How do you grip a surface that mixes charge with grease? Our site, on a Bacteroidota protein of the nucleotidyl transferase AbiEii/AbiGii toxin family, is mostly helical, with glutamates and arginines beside hydrophobic side chains. An antibody Fv has to cover the oily parts while compensating any charge it takes out of water. The structures and outcomes we'll see are a model's predictions, plausible but untested by experiment.

Here is the target: MTRCFVLSDLFAGKMHALVFRNWKSRVKGRDWYDFEWYVRNGTELNFDHLQERIRQFDGLELNKEQFIEKLKERLAHTDINAVKRDVQRFVVNPEELEIWSNDYFLQVADMIRFK

And here is our starting Fv: VH: EVQLVESGGGLVQPGGSLRLSCAASGFDFFRYPMNWVRQAPGKGLEWVGEIRLKVQDYTTHYAESVKGRFTISRDDSKNSLYLQMNSLKTEDTAVYYCARDLALPSKDSSRSISLYPWGQGTTVTVSS VL: DIVMTQTPLSLSVTPGQPASISCKSSQSLLSSDGKTYLNWVLQKPGQSPQRLIYEASNRASGVPDRFSGSGSGTDFTLKISRVEAEDVGVYYCMQSLSPPTFGQGTKLEIK

A model of the two together, with the target as the first chain:
Amino acid sequence: MTRCFVLSDLFAGKMHALVFRNWKSRVKGRDWYDFEWYVRNGTELNFDHLQERIRQFDGLELNKEQFIEKLKERLAHTDINAVKRDVQRFVVNPEELEIWSNDYFLQVADMIRFK
Amino acid sequence: EVQLVESGGGLVQPGGSLRLSCAASGFDFFRYPMNWVRQAPGKGLEWVGEIRLKVQDYTTHYAESVKGRFTISRDDSKNSLYLQMNSLKTEDTAVYYCARDLALPSKDSSRSISLYPWGQGTTVTVSS
Amino acid sequence: DIVMTQTPLSLSVTPGQPASISCKSSQSLLSSDGKTYLNWVLQKPGQSPQRLIYEASNRASGVPDRFSGSGSGTDFTLKISRVEAEDVGVYYCMQSLSPPTFGQGTKLEIK
Repeated sequence: MTRCFVLSDLFAGKMHALVFRNWKSRVKGRDWYDFEWYVRNGTELNFDHLQERIRQFDGLELNKEQFIEKLKERLAHTDINAVKRDVQRFVVNPEELEIWSNDYFLQVADMIRFK
Repeated sequence: EVQLVESGGGLVQPGGSLRLSCAASGFDFFRYPMNWVRQAPGKGLEWVGEIRLKVQDYTTHYAESVKGRFTISRDDSKNSLYLQMNSLKTEDTAVYYCARDLALPSKDSSRSISLYPWGQGTTVTVSS
Repeated sequence: DIVMTQTPLSLSVTPGQPASISCKSSQSLLSSDGKTYLNWVLQKPGQSPQRLIYEASNRASGVPDRFSGSGSGTDFTLKISRVEAEDVGVYYCMQSLSPPTFGQGTKLEIK
């Protein structure tokens, strides 16, 4: 039996990193870029997979609503200019970052679809 | 490099039909709402309509002047945007531009539309 | 639809001098998200339109800093601090709060 990577599981991994990554040295703008990419792609988030990662690595039991609350807290309170500065190294078309704001990413979060 | 290239313009009689295409390259086409804007000879710019993302069921919106006659569609697998124009009128004579919207459409009535880049345009002439 | 009115419709400027273009909307362009959805676009002779200013005052990437946008509510201004020969063309304001609408355009020429 051959195991394949499924976008919904990859999205779950990225969401775990975005919300729970420890930023001792700097913010990881790539996590924000990937989050936007998955949402704009219409990729469904595998919450069962995400919940298992959170339980395993963070020792928490979160439902969907509690996860979205933590996500929005992170999106609202992170220095968006630091995020933009970090991601600029990876972005081919820098004009795509012009709309990035904390409020923009809260709107992106409202577009998440769960598997 | 981000590019949009329109094609399919030409001469058509009133009441006729024409299909325009816009080929996109240099970016992830599926990520962005797309728009058509036109410019009649010697006149200013007029927005024609938009098509949103697959995740938004490819919802479309149109200017009142073209509603019911024009249909916007997209094929994300071909990086292509289309404008089907039916029941053409002499007033539809214009250069037609496609443009990428950099903004994420919200569910609210208000939204940011930030058109960049624009294509070079294709000319439609509706004349008897 | 929101009507956008530009003044003047034509402007002839000596190189190196400032230029100012006014745009007035029939309704406030301030959105519930706190942003003002007013854009400025330039169409140089024989070219397709290109973006200058978004959200009333933000310069698009690659736009020289001699261009600035200001205003709020219903009254907006585009200023060019020192006009250069390459600035010739037709300037449009565009609202993006509802179905987009453009002003009539302001043709800028060098005298």

Numbering is sequential along each chain. Binder residues carry the label VH or VL, and all others belong to the target.

## Design 1: two CDR-H3 leucines

We begin with VH L102V+L104T, and the predicted effect is negative. VH Leu102 rests against Glu95, while VH Leu104 nestles among Arg40, Tyr104, Val108 and Met111. Their shorter replacements only graze Ile99 and Tyr104, and VH Arg100 loses its salt bridges to Glu95 and Glu96. Either mutation could be responsible, and we keep neither.

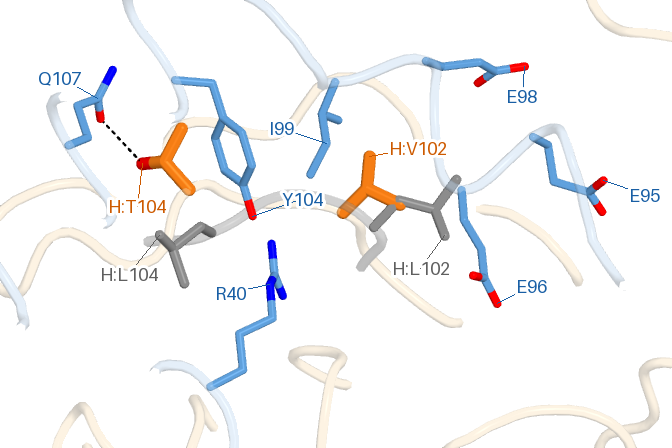
VH L102V+L104T near Arg40, Glu95 and Tyr104, with old side chains gray, new ones orange and target residues blue. Only one of the repeated predictions is pictured each time, with dashes for its possible hydrogen bonds; a bond that most other predictions lack is treated as absent in the text.

## Design 2: serine to asparagine

VH S109N is predicted to bind about as well as the start. Neither side chain makes lasting contact from this CDR-H3 position, so the serine stays.

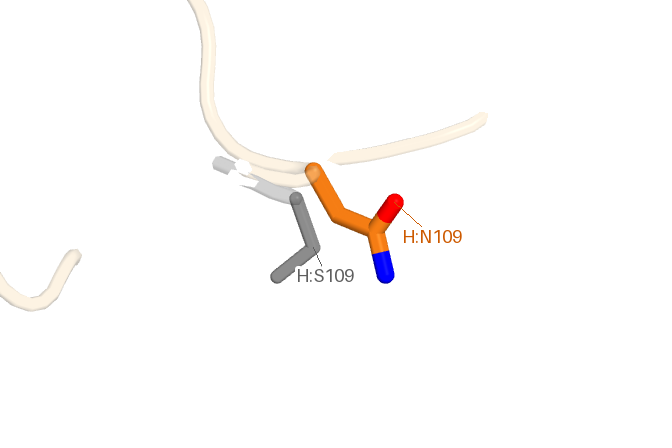
VH S109N, with no target residue near enough to draw.

## Design 3: the CDR-H1 phenylalanines

For VH F27I+F30N, the predicted effect is neutral. VH Phe30 lies against Trp37 and Asn41, whereas asparagine hydrogen-bonds to Asn41. The faint contacts of VH Phe27 disappear, along with the VH Gly26 hydrogen bond to Asn93 and the VH Arg31 salt bridges to Glu36 and Glu96. The contacts don't explain why this costs so little. We stay with the start.

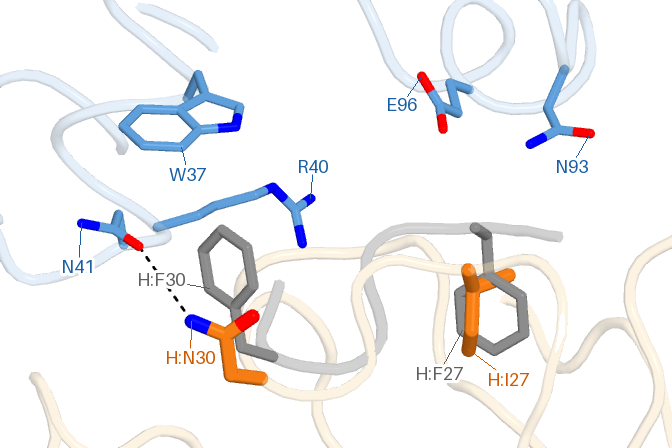
VH F27I+F30N beside Trp37, Asn41 and Asn93.

## Design 4: rings in CDR-H3

VH L102Y+K107H gives a predicted loss. The tyrosine preserves packing against Glu95 and adds a backbone hydrogen bond to Arg40; the histidine, like the lysine, only brushes Asp110. But VH Arg100 again loses its salt bridges, which may outweigh the new bond.

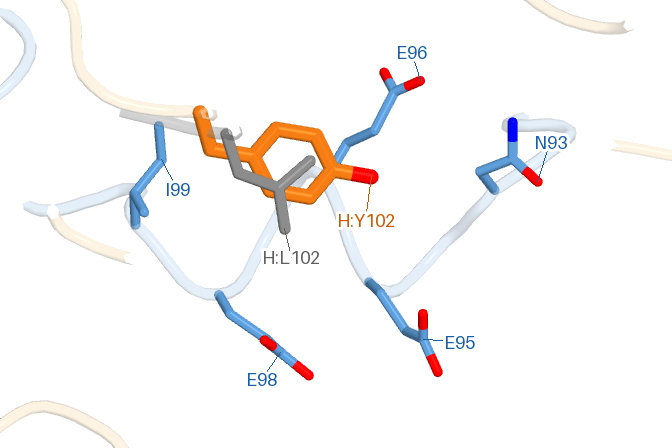
VH L102Y near Glu95, Glu96 and Glu98.

## Design 5: a framework lysine

With VL Y54K, predicted binding is essentially unchanged. You might expect a salt bridge with Glu98, but the lysine trades the tyrosine's packing for a hydrogen bond to that residue's backbone. It looks like an even exchange, and we keep tyrosine.

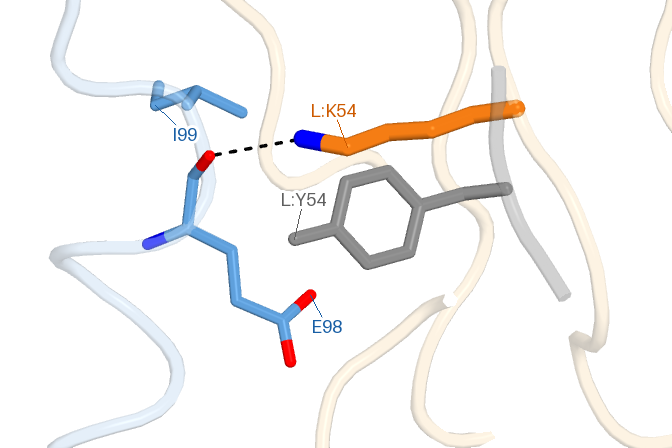
VL Y54K beside Glu98 and Ile99.

## Design 6: a proline and an aspartate

VH P105L+D108K is predicted to bind better and becomes the best design so far. Where VH Pro105 hardly reaches Met111, leucine settles against Val39, Arg40, Tyr104, Val108 and Met111. Nearby in CDR-H3, VH Ala103 gains a backbone hydrogen bond to Arg40 and VH Leu104 picks up Ile99, although VH Tyr32 and VH Arg100 lose their bonds to Glu96.

Covering that hydrophobic patch is the likely benefit. VH position 108 makes no stable contact before or after, but we can't exclude a contribution from its charge reversal.

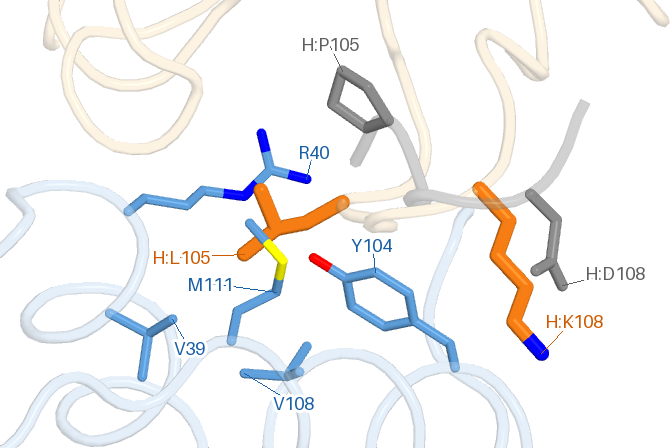
VH P105L+D108K with Val39, Arg40, Tyr104, Val108 and Met111.

## Design 7: arginine and histidine

On that new background, VH L102R + VL Y54H brings a predicted loss. The arginine replaces leucine's packing on Glu95 with a hydrogen bond to its backbone, and forms a salt bridge with Glu98. However, the histidine largely gives up tyrosine's contact with Glu98, VH Arg100 stops packing against Glu95, and VH Gly26 releases Asn93. The new charge pair apparently cannot make up for this.

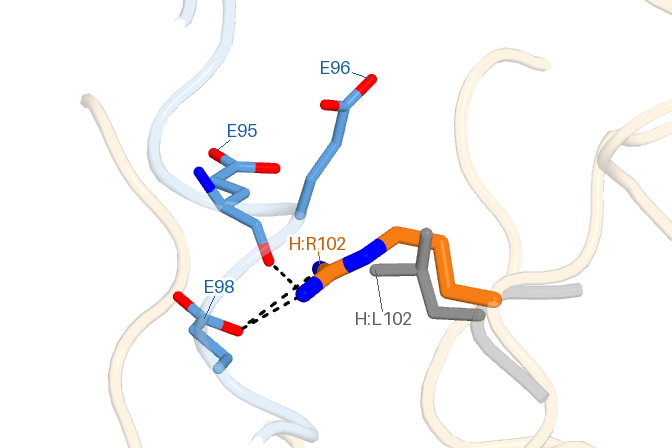
VH L102R among Glu95, Glu96 and Glu98.

## Design 8: two VH aromatics

The predicted effect of VH F27V+Y116F is negative. VH Phe116 meets Glu95 just as the tyrosine does, while VH Val27 loses a light touch on Asn93. VH Tyr32 regains its bond to Glu96, but VH Gly26 loses its bond to Asn93, and CDR-H3 packs less against Glu95 and Ile99. The cost may therefore be indirect.

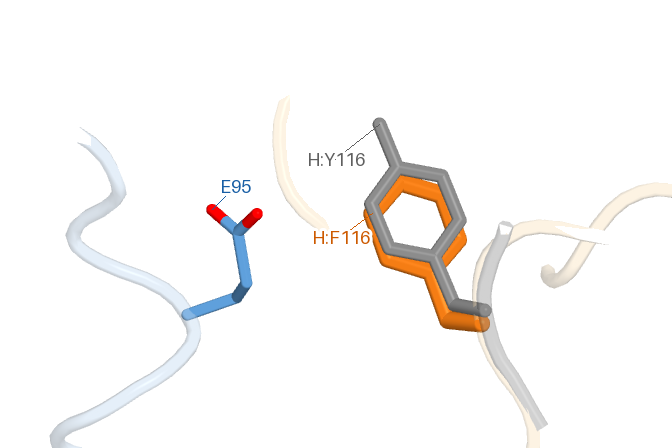
VH Y116F next to Glu95.

## Design 9: CDR-H3 and CDR-L1

VH L102I + VL K35R yields a predicted gain, and we carry both forward. The isoleucine only skims Glu95, Glu98 and Ile99, where leucine sits against Glu95, and VH Ser106 loses a hydrogen bond to Gln107. But VL Arg35 donates a hydrogen bond to the Ile99 backbone, where lysine has no stable contact. That anchor plausibly helps, though the mutations arrive together.

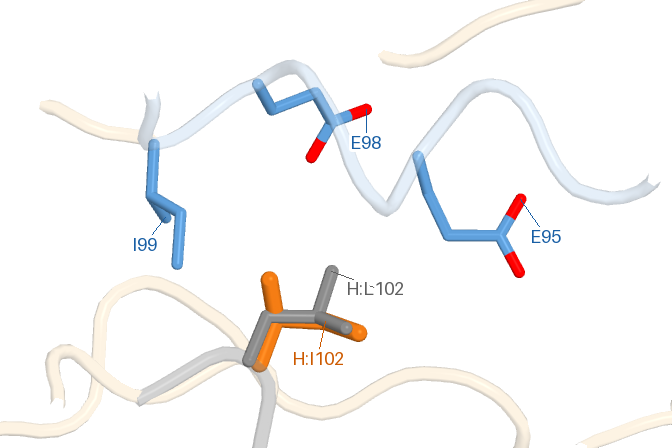
VH L102I near Glu95, Glu98 and Ile99.

## Design 10: polar side chains in CDR-H3

VH I102E+L104Q is predicted to bind worse than the best design so far. The glutamine keeps Ile99 but exchanges Tyr104 packing for a hydrogen bond to Gln107. The glutamate, still in light contact, puts negative charge near Glu95, and VH Arg100 loses its salt bridge there. Repulsion and poorer hydrophobic cover could both contribute.

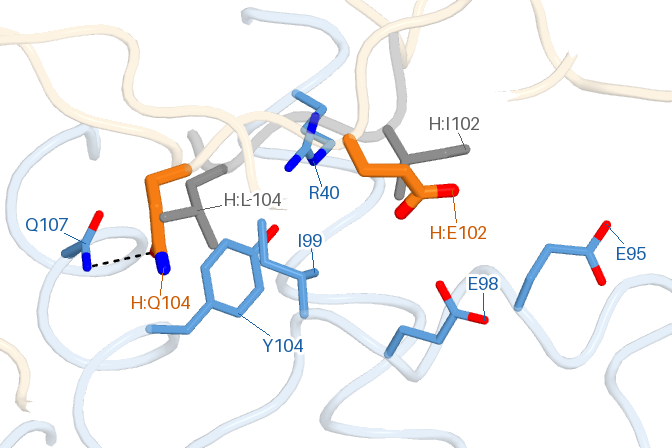
VH I102E+L104Q with Glu95, Ile99, Tyr104 and Gln107.

## Design 11: CDR-H1 and CDR-L1

Next comes VH Y32F + VL R35S, a predicted loss. Phenylalanine sits more closely against Glu96 than tyrosine does, but the short serine loses arginine's bond to the Ile99 backbone. This supports a role for VL Arg35 without isolating it.

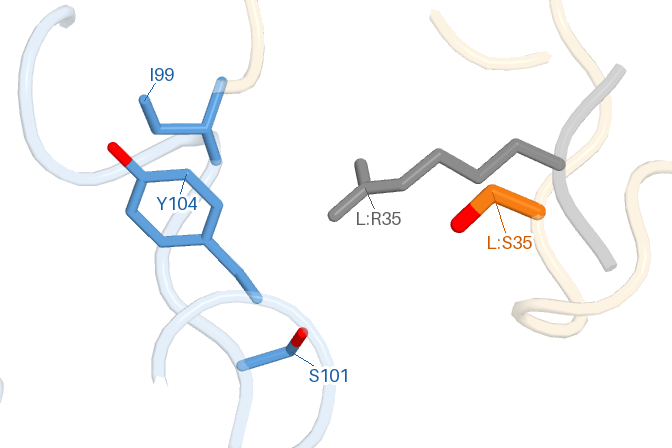
VL R35S near Ile99, Ser101 and Tyr104.

## Design 12: an acid in CDR-H1

For VH Y32D, the predicted effect is positive, making this the best design so far. A tyrosine that scarcely meets Glu96 becomes an aspartate that forms a salt bridge with Arg40. VH Ile102 also settles against Glu95, and VL Arg35 against Ile99.

Here we can credit a single mutation. Why an acid near so many glutamates? Arg40 lies close to the binder's own VH Arg31, so the aspartate probably relieves a local crowding of positive charge.

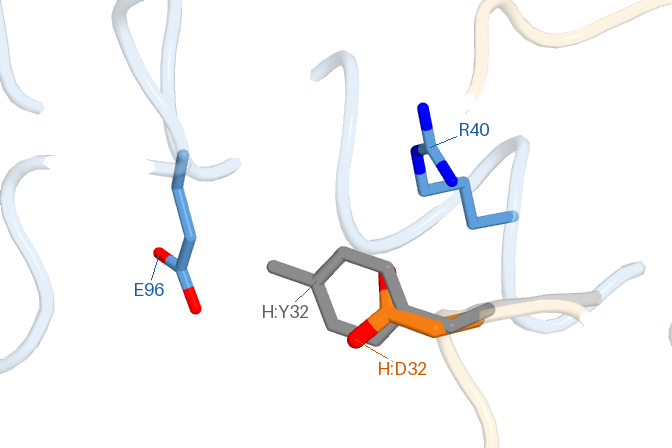
VH Y32D with Arg40 and Glu96.

## Design 13: an aromatic on each chain

VH F27V + VL Y54F leaves predicted binding about level, and we don't adopt it. Valine brushes Asn93 as phenylalanine does, and the VL ring still lies against Glu98, suggesting its hydroxyl is dispensable. Added contacts from VH Asp28 to Trp37 and VH Arg31 to Glu96 bring no clear benefit.

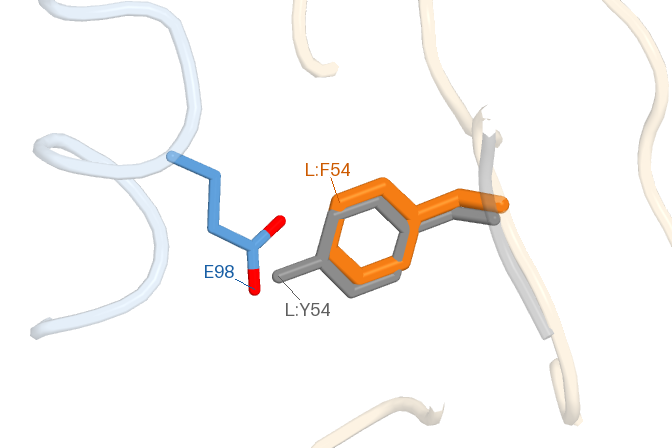
VL Y54F beside Glu98.

## Design 14: lysine to proline

VH K107P produces neither a predicted gain nor a loss. Both residues rest on Met111, so this CDR-H3 contact seems not to need a charge. Lysine stays.

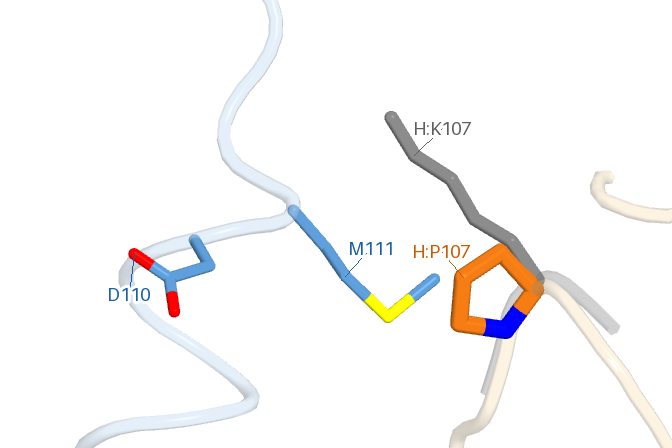
VH K107P near Asp110 and Met111.

## Design 15: isoleucine and tryptophan

VH D28I + VL R35W is predicted to bind far worse. Beforehand, VH Asp28 lightly touches Tyr33 and Trp37, and VL Arg35 holds Ile99. Afterward, the Fv cannot be placed reliably, so we have no new contacts to interpret. Tryptophan may be unable to replace arginine's backbone bond, but that is conjecture.

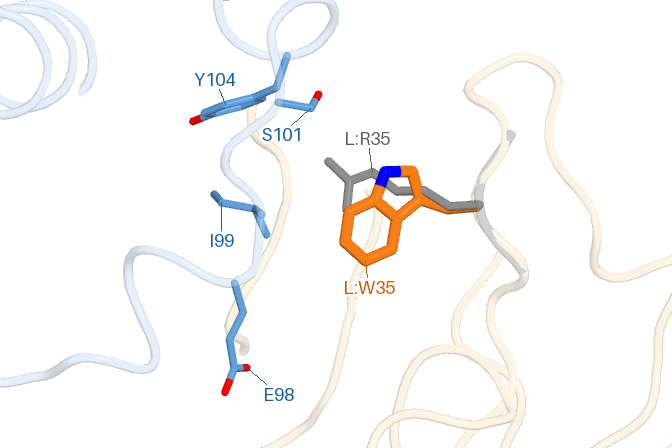
VL R35W laid onto the earlier design's pose, near Glu98, Ile99 and Tyr104.

## Design 16: CDR-H3 and CDR-L2

With VH S106F + VL E55R, we see a large predicted loss. Phenylalanine leans on Gln107, where serine just reaches Met111, and VL position 55 stays marginal to Glu98 with either charge. Meanwhile VH Leu105 loses Val39 and Tyr104, and VL Arg35 loses its hydrogen bond to Ile99. Disturbing those anchors probably does the damage.

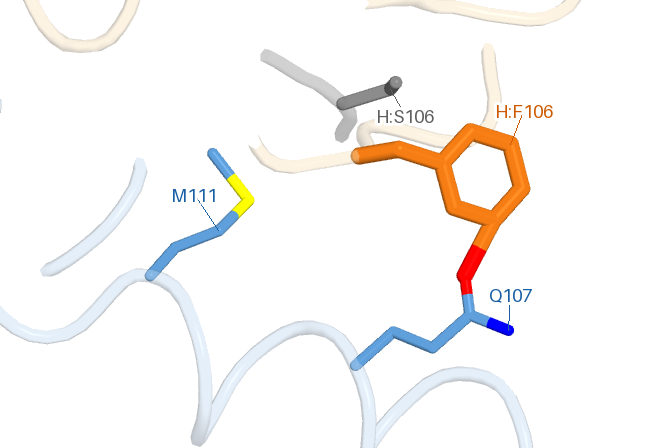
VH S106F beside Gln107 and Met111.

## What this target wants

The overall best is design 12, which carries VH Y32D+L102I+P105L+D108K and VL K35R. It is predicted to bind far better than the start, with a confidently modelled interface.

Here is its sequence: VH: EVQLVESGGGLVQPGGSLRLSCAASGFDFFRDPMNWVRQAPGKGLEWVGEIRLKVQDYTTHYAESVKGRFTISRDDSKNSLYLQMNSLKTEDTAVYYCARDIALLSKKSSRSISLYPWGQGTTVTVSS VL: DIVMTQTPLSLSVTPGQPASISCKSSQSLLSSDGRTYLNWVLQKPGQSPQRLIYEASNRASGVPDRFSGSGSGTDFTLKISRVEAEDVGVYYCMQSLSPPTFGQGTKLEIK

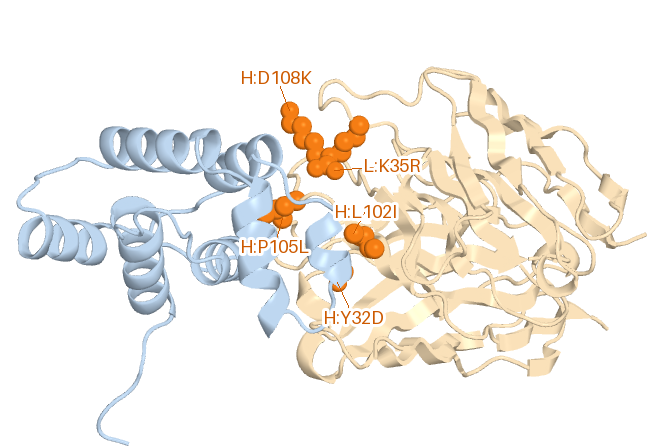
The final complex, with the target pale blue, the binder pale orange and side chains that differ from the start as orange spheres.

So what do we take home? The predictions favor leucines at VH 104 and 105, covering Val39, Ile99, Tyr104 and Met111. Around them, they favor specific charge pairs: VH Asp32 with Arg40, VH Arg100 with Glu95 and, though never varied, VH Arg31 with Glu36 and Glu96 and VL Arg51 with Glu98. They also favor arginine at VL 35, long enough to reach the Ile99 backbone, together with isoleucine at VH 102.

The warnings are less certain because they come from paired mutations. The predictions argue against polar residues at VH 104, an acid at VH 102, serine or tryptophan at VL 35, and any new contact that displaces VH Leu105 or breaks the VH Arg100 bridge to Glu95.